Biochemist: The target is a DUF2969 family protein from Agrilactobacillus fermenti, possibly just one domain of it: MAKKEQKIDVEVKDISAGETQKFELWIKDSAFATITQISEQRFETQFASQIEPRHFKTLDDAINDALMEYNLHRGS

The starting binder is a nanobody, numbered sequentially along its chain: QVQLVESGGGLVQAGGSLRLSCAASGRISSDDAMAWFRQAPGKEREFVAAVFRSGLSYYADSVKGRFTISRDNAKNTVFLQMNSLKPEDTAVYYCAAGRRGIIRIGGSGNDYWGQGTQVTVSS

Folding the sequences together gives this model.
């Protein structure tokens, strides 16, 4: 994870319920992305700031993408 | 009160493998998230891997494909299988736990920490 000069601690929170595996990513008091397992090899990330979701084969890829996306936008 | 105790560290040659264990005592729930962090001399503590109650896991890029995190809820134990070890993996490895399924990747504010176990990888 690439960060500028200030480190920000990202929370990964498991909010799974029943058979639905779901995770929220938080900075401080704000959730900036939600990741839902749609199927065994399909994870959907919905950013709070974007309309179109993204899809990945693994949770690793979904979380890493979300972290890079967050750092890219806050680096401006 | 929860205590985390790591074991399995040691000296190993590059390319070798080690398996770390973290035994939890006290009230650890299957809903809690478990993680490994590491700290090399003169460096900041960094995230290694996390496993959530579903069994789904997340890995730092530097260890992806080489390390595997797993948990045995019946024994309140989390493991880190470390394969293809490199000298840059040399560090004190810390077990951490986050209540209600929360892990902070930067390492601040996680609820419980172990004392650490030394892993040294020689060339």
């Amino acid at each position: 994870m690439a960060k500028k000069e200030q480190k920000i601690d990202v929370e990964v929170k498991d909010i799974s319920a029943g058979e639905t595996q779901k995770f929220e990513l938080w900075i401080k008091d704000s959730a900036f992305a939600t990741i839902t397992q749609i199927s065994e090899q399909r994870f959907e990330t919905q950013f709070a700031s974007q309309i179109e979701p993204r899809h990945f084969k693994t949770l690793d890829d979904a979380i890493n993408d979300a972290l890079m996306e967050y750092n890219l936008h806050r680096g401006s | 009160q929860v205590q985390l105790v790591e074991s399995g560290g040691g000296l190993v040659q590059a390319g070798g493998s080690l398996r770390l264990s973290c035994a939890a005592s006290g009230r650890i729930s299957s809903d809690d998230a478990m993680a490994w962090f590491r700290q090399a001399p003169g460096k900041e503590r960094e995230f290694v891997a996390a496993v959530f109650r579903s069994g789904l896991s997340y890995y730092a890029d530097s260890v992806k494909g080489r390390f595997t995190i797993s948990r045995d809820n019946a024994k309140n134990t989390v493991f880190l299988q470390m394969n293809s070890l490199k000298p840059e993996d040399t560090a004190v490895y810390y077990c951490a736990a986050g209540r209600r399924g929360i892990i902070r990747i930067g390492g601040s504010g996680n609820d419980y920490w172990g004392q650490g176990t030394q892993v040294t990888v020689s060339s």

Where does it sit?

Structural biologist: On a site formed by the target's K7 to D14 segment, strand residues including Q21, F23 and F43, and a helix spanning L59 to L67. The binder's CDR3 runs along the first segment, while CDR2 faces the strands and helix. All structures and outcomes here come from computational prediction, with no experimental measurement behind them.

Biochemist: Each variant is compared with the best design so far, the parent. Binder L56, in CDR2, rests on target Q21, F23 and F43. What does L56V do?

Structural biologist: It scores below the parent. Valine keeps Q21 and F23 but loses F43, and some binder contacts with the helix go too. It is probably too short to fill this largely aromatic patch.

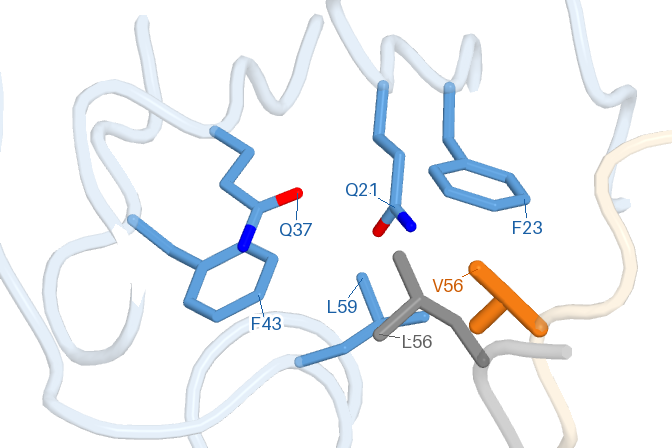
L56V near target Q21, F23 and F43, with the old side chain gray, the new one orange and target residues blue. Only one of the repeated predictions is pictured each time, with dashes for its possible hydrogen bonds; the text follows the consensus of the predictions, so the two can differ.

Biochemist: In CDR3, the backbone of G107 hydrogen-bonds to target D9. What about G107Y?

Structural biologist: By the model, that variant is less likely to bind. Tyrosine lies against target K7, but binder positions 106 to 108 lose their backbone bonds to D9. Glycine's flexibility may let the loop curl around that carboxylate.

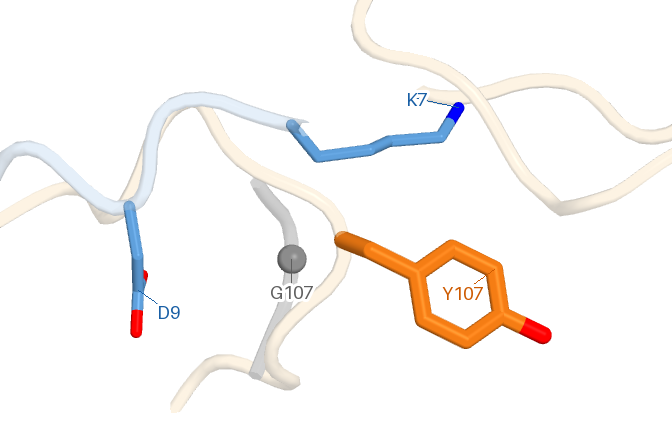
G107Y with target K7 and D9.

Biochemist: R53L changes a CDR2 arginine that leans on target S16 and hydrogen-bonds to its backbone.

Structural biologist: The variant scores below the parent. Leucine only grazes target D14. With no side-chain donor, it cannot replace the bond to S16, which likely explains the drop.

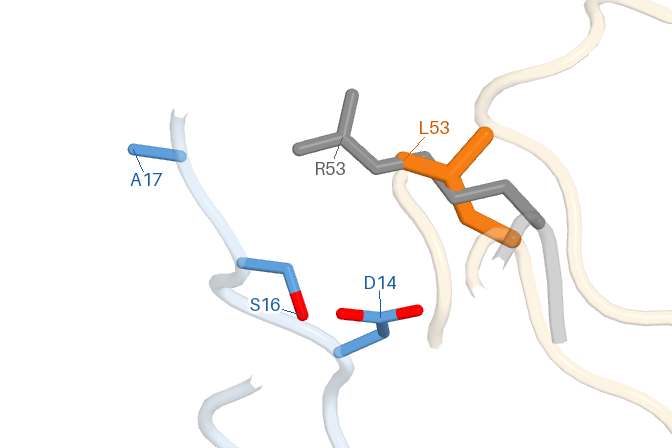
R53L with target D14, S16 and A17.

Biochemist: And S57I/G101I/R104K? Binder S57 skims target L59 and D60, G101 pairs backbones with D14, and R104 lies against D9 and E11, forming a salt bridge with E11.

Structural biologist: Together they score below the parent. The pose shifts: I101 pairs with target V12, K104 pairs with V10 and lacks the salt bridge, and I57 makes no lasting contact. CDR3 seems to have slid along the strand, though no single mutation can be blamed.

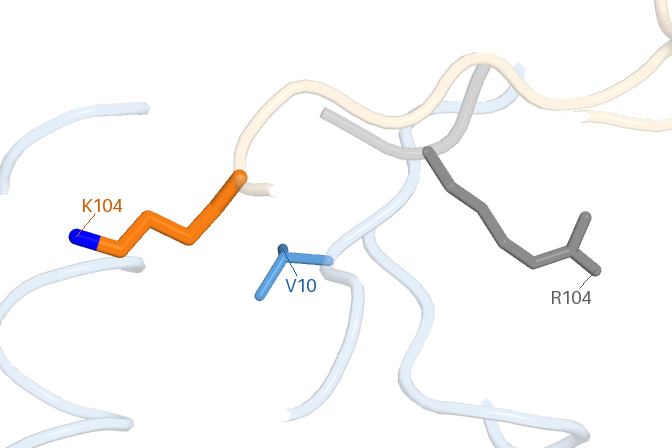
R104K near target V10, with the parent superimposed on the variant's pose.

Biochemist: Binder Y58, in CDR2, covers the target helix at D60, I63 and N64, and hydrogen-bonds to N64. How does Y58V fare?

Structural biologist: It scores far below the parent, and the model cannot place the binder reliably. A small branched side chain presumably leaves bare much of the surface that the ring covered.

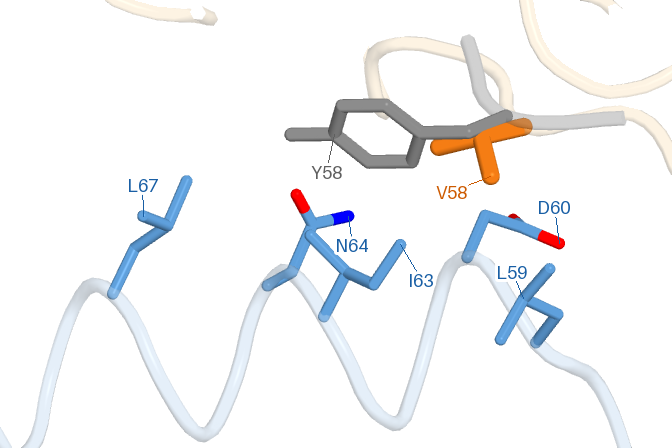
Y58V with target D60, I63, N64 and L67.

Biochemist: S57R/Y58F/I103L changes that same tyrosine, the lightly touching S57, and CDR3's I103, which pairs backbones with target V12.

Structural biologist: This variant is less likely to bind, by the model. R57 still only skims the target, L103 keeps the pairing, and F58 holds target D60 and I63 but loses N64. That loss could contribute, but the mutations' effects cannot be separated.

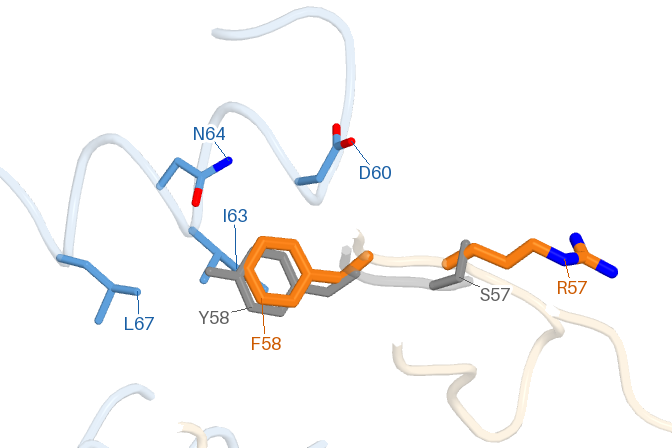
Y58F and S57R near target D60, I63 and N64.

Biochemist: CDR2's F52 sits against target V12, D14 and F23. What happens with F52L?

Structural biologist: The model finds it far less likely to bind and settles on no dependable pose. Leucine is still hydrophobic, so the likely shortfall is the broad, flat ring that spans V12 and F23.

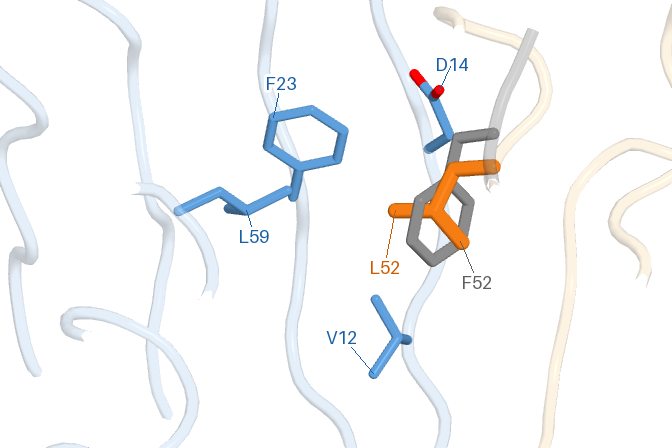
F52L with target V12, D14, F23 and L59.

Biochemist: I102W replaces a CDR3 residue lying between target E11 and K13.

Structural biologist: That scores far below the parent. Tryptophan keeps both contacts and adds target W26, while binder S108 loses its backbone bond to D9. The contacts don't account for so large a fall.

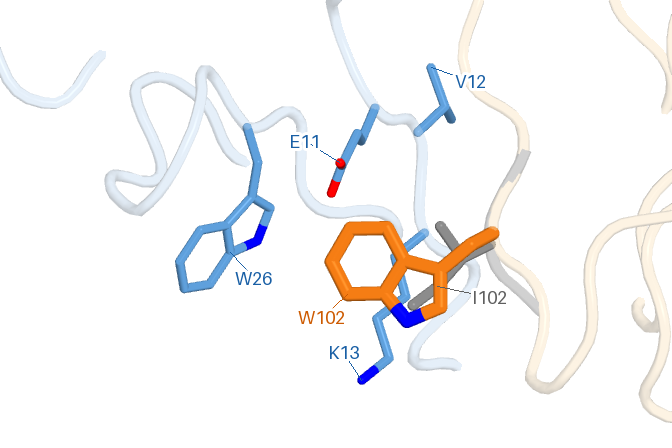
I102W with target E11, K13 and W26.

Biochemist: What about G101R, at the CDR3 glycine whose backbone pairs with target D14?

Structural biologist: It scores above the parent and takes its place. Arginine preserves the pairing, lies along D14 and hydrogen-bonds to the backbone of target S16. A long, flexible side chain with a polar tip seems able to add an anchor without displacing the loop.

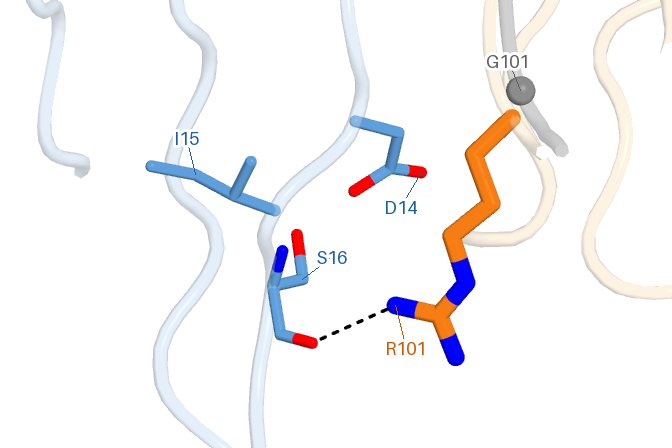
G101R with target D14, I15 and S16.

Biochemist: Then D31T/Y58L/R101K. Binder D31, in CDR1, brushes target D14, Y58 covers the helix, and R101 holds D14 and S16.

Structural biologist: The combination scores far below the new parent. T31 has no stable contact, L58 retains only target I63, and K101 keeps D14 but misses S16. Losing the ring at 58 is a plausible cause, given Y58V, but it isn't isolated here.

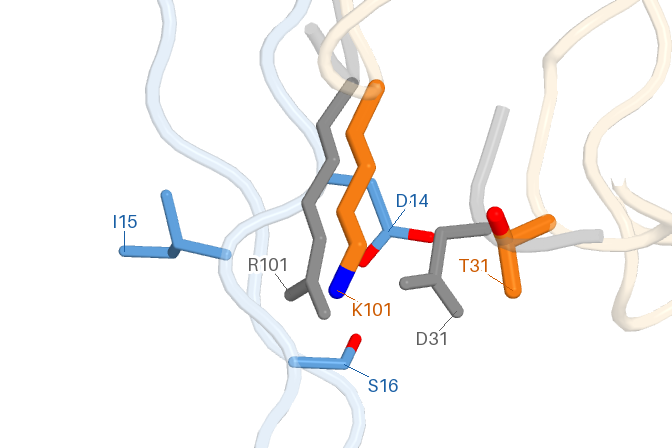
R101K and D31T near target D14, I15 and S16.

Biochemist: R101V/I103T/G107R lies entirely in CDR3. Besides R101's contacts, I103 pairs with target V12, and G107 now just brushes K7 and D9.

Structural biologist: By the model it is far less likely to bind, and no trustworthy pose emerges. It removes the arginine's reach, a hydrophobic side chain and a flexible glycine at once, and any of these could matter.

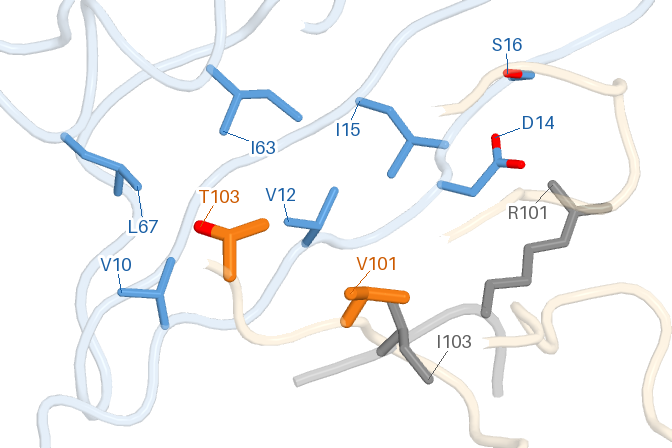
R101V and I103T near target V10, V12, D14 and S16, with the variant superimposed on the parent's pose.

Biochemist: And F52W/Y58F/R101G? In this parent, F52 touches target V12, F23 and L59, Y58 touches D60, I63 and N64, and R101 touches D14 and S16.

Structural biologist: This one scores above the parent, and the whole set is carried forward. W52 adds target D14 and I63, while F58 gives up the N64 hydrogen bond but extends to L67. G101 keeps just its backbone pairing. The rings may fill the hydrophobic surface between strand and helix more completely, though neither can be credited alone. Evidently a design can do well without R101 or the tyrosine hydroxyl.

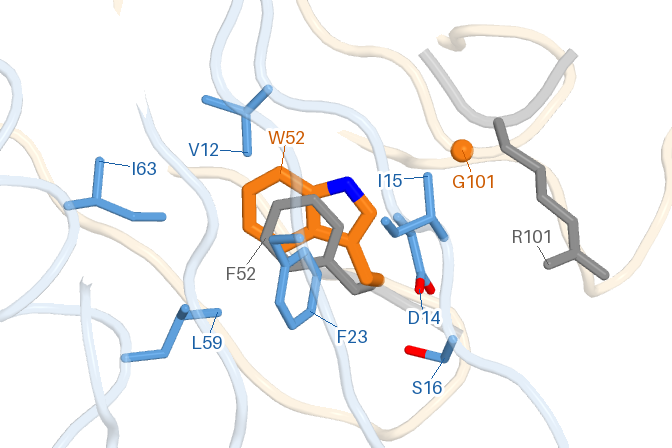
F52W and R101G with target V12, D14, S16, F23, L59 and I63.

Biochemist: Binder W52 now spans target V12, D14, F23, L59 and I63. What does W52E do?

Structural biologist: It scores far below the parent. Glutamate touches only D14 and F23, and binder F58 loses part of its hold on the helix. Placing a negative charge beside D14 while uncovering hydrophobic surface probably costs twice over.

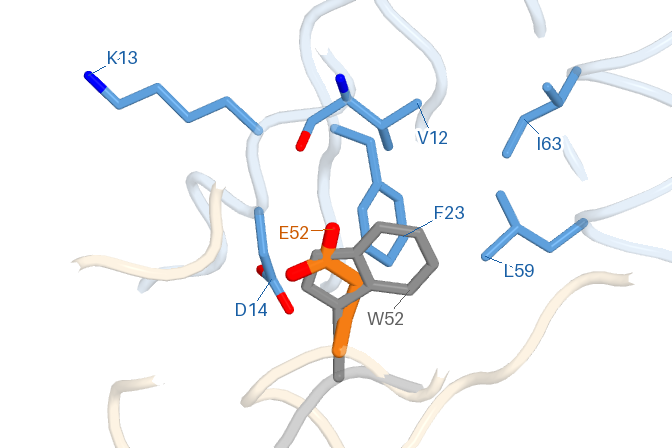
W52E with target V12, D14, F23, L59 and I63.

Biochemist: W52A/F58L/G101L changes that tryptophan, the F58 ring on target D60, I63, N64 and L67, and the glycine paired with D14.

Structural biologist: The variant is far less likely to bind, by the model, which offers no convincing placement. Removing both rings fits the earlier losses at 52 and 58, but L101 may share the blame.

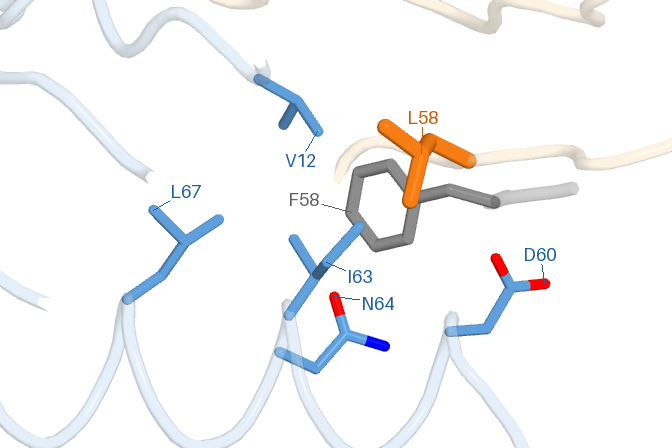
F58L with target V12, D60, I63, N64 and L67.

Biochemist: CDR3's R100 has only glancing contact with target K13 and D14. How about R100G?

Structural biologist: It scores about level with the parent, which stays. Glycine brushes the same residues, so the arginine side chain appears to contribute little despite the acid nearby.

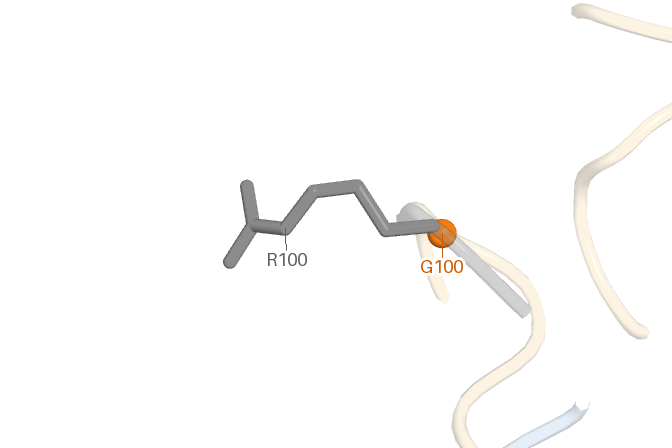
R100G, with no target residue near enough to be drawn.

Biochemist: G106S alters a CDR3 glycine whose backbone hydrogen-bonds to target D9.

Structural biologist: The model rates it about as likely to bind, and it is not kept. Serine touches and hydrogen-bonds to D9, but binder G107 and S108 lose their backbone bonds there. It looks like an even trade.

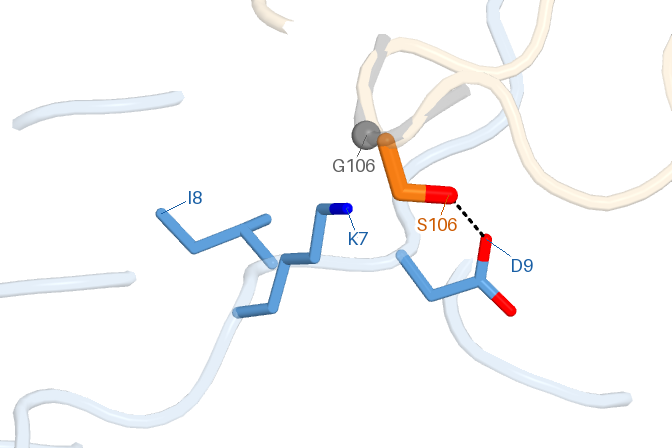
G106S with target K7, I8 and D9.

Biochemist: What does G101L do by itself, at the backbone pairing with target D14?

Structural biologist: It scores far below the parent. The pose moves so that L101 pairs with target V12 and binder I103 with V10, while W52 and F58 lose helix contacts. Position 101 slipped the same way in the G101I variant. Since arginine fitted in an earlier parent, the trouble is probably branched hydrophobic bulk rather than size alone.

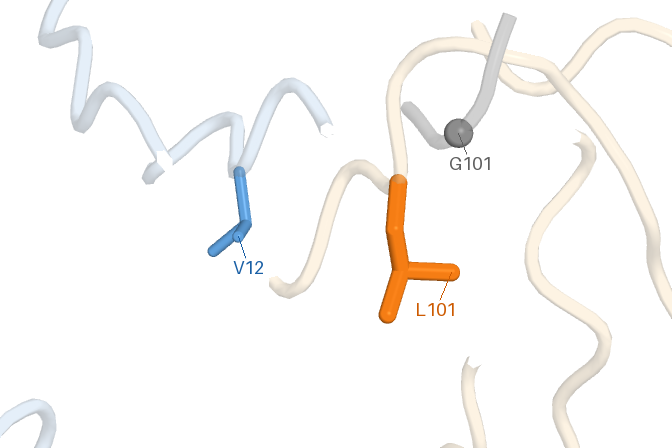
G101L near target V12, with the parent superimposed on the variant's pose.

Biochemist: CDR3's I105 rests on target V12, and its backbone bonds to D9 and V10. What about I105T?

Structural biologist: It scores above the parent and replaces it. Threonine keeps the V10 pairing, sits against V10 and hydrogen-bonds to the backbones of target I8 and V10. Its hydroxyl likely secures the end of the strand while its branched shape still suits strand geometry. The gain comes even though W52 loses target I63 and F58 loses N64 and L67.

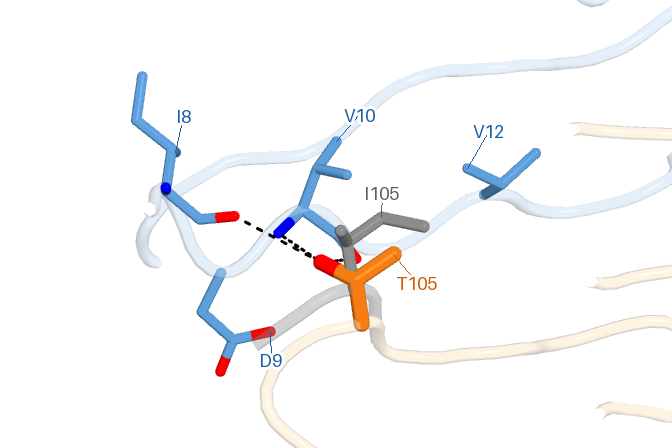
I105T with target I8, D9, V10 and V12.

Biochemist: That leaves binder F58 on target D60 and I63. How does F58I compare?

Structural biologist: It is less likely to bind, by the model. Isoleucine keeps both and adds target L59, which binder L56 loses. The contacts explain little, but every variant with an aliphatic residue at 58 has fallen behind, suggesting that a flat ring suits this helix.

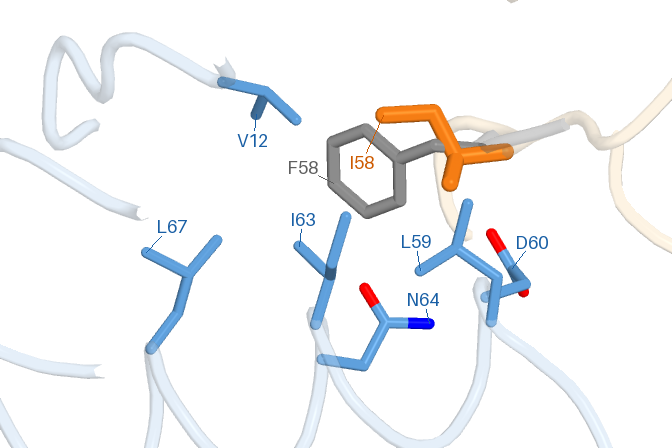
F58I with target L59, D60, I63, N64 and L67.

Biochemist: Which design is best overall?

Structural biologist: The one carrying F52W/Y58F/I105T. It scores far above the start, and its predicted interface is confident: QVQLVESGGGLVQAGGSLRLSCAASGRISSDDAMAWFRQAPGKEREFVAAVWRSGLSFYADSVKGRFTISRDNAKNTVFLQMNSLKPEDTAVYYCAAGRRGIIRTGGSGNDYWGQGTQVTVSS

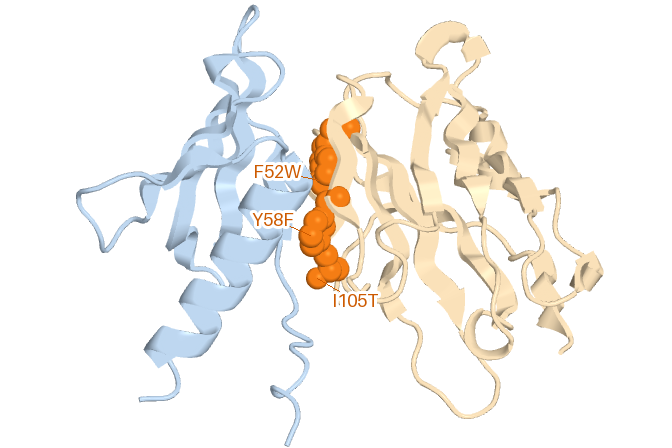
The final complex, with the target pale blue, the binder pale orange and side chains that differ from the start as orange spheres.

Biochemist: So what does this target want from a binder?

Structural biologist: The predictions favor a hydrophobic CDR2 face beside a CDR3 that pairs as a strand. In CDR2, that means a large aromatic at 52 over target V12, F23 and L59, leucine at 56 reaching F43, and a ring at 58 on D60 and I63. Arginine is preferred to leucine at 53. Nearby, binder Y59 hydrogen-bonds to target D60 through its backbone, and framework K64 forms salt bridges with target D60 and D61.

In CDR3, binder positions 101, 103 and 105 pair with target D14, V12 and V10. The model favors glycine or arginine at 101, isoleucine over tryptophan at 102, and threonine at 105 to engage the target backbone. Binder R104 supplies a salt bridge to target E11, though it was never changed alone, and small residues at 106 and 107 suit the turn around D9.

What the predictions disfavor on the binder is a smaller or acidic residue at 52, an aliphatic one at 58, branched hydrophobic bulk at 101, and large rings at 102 or 107.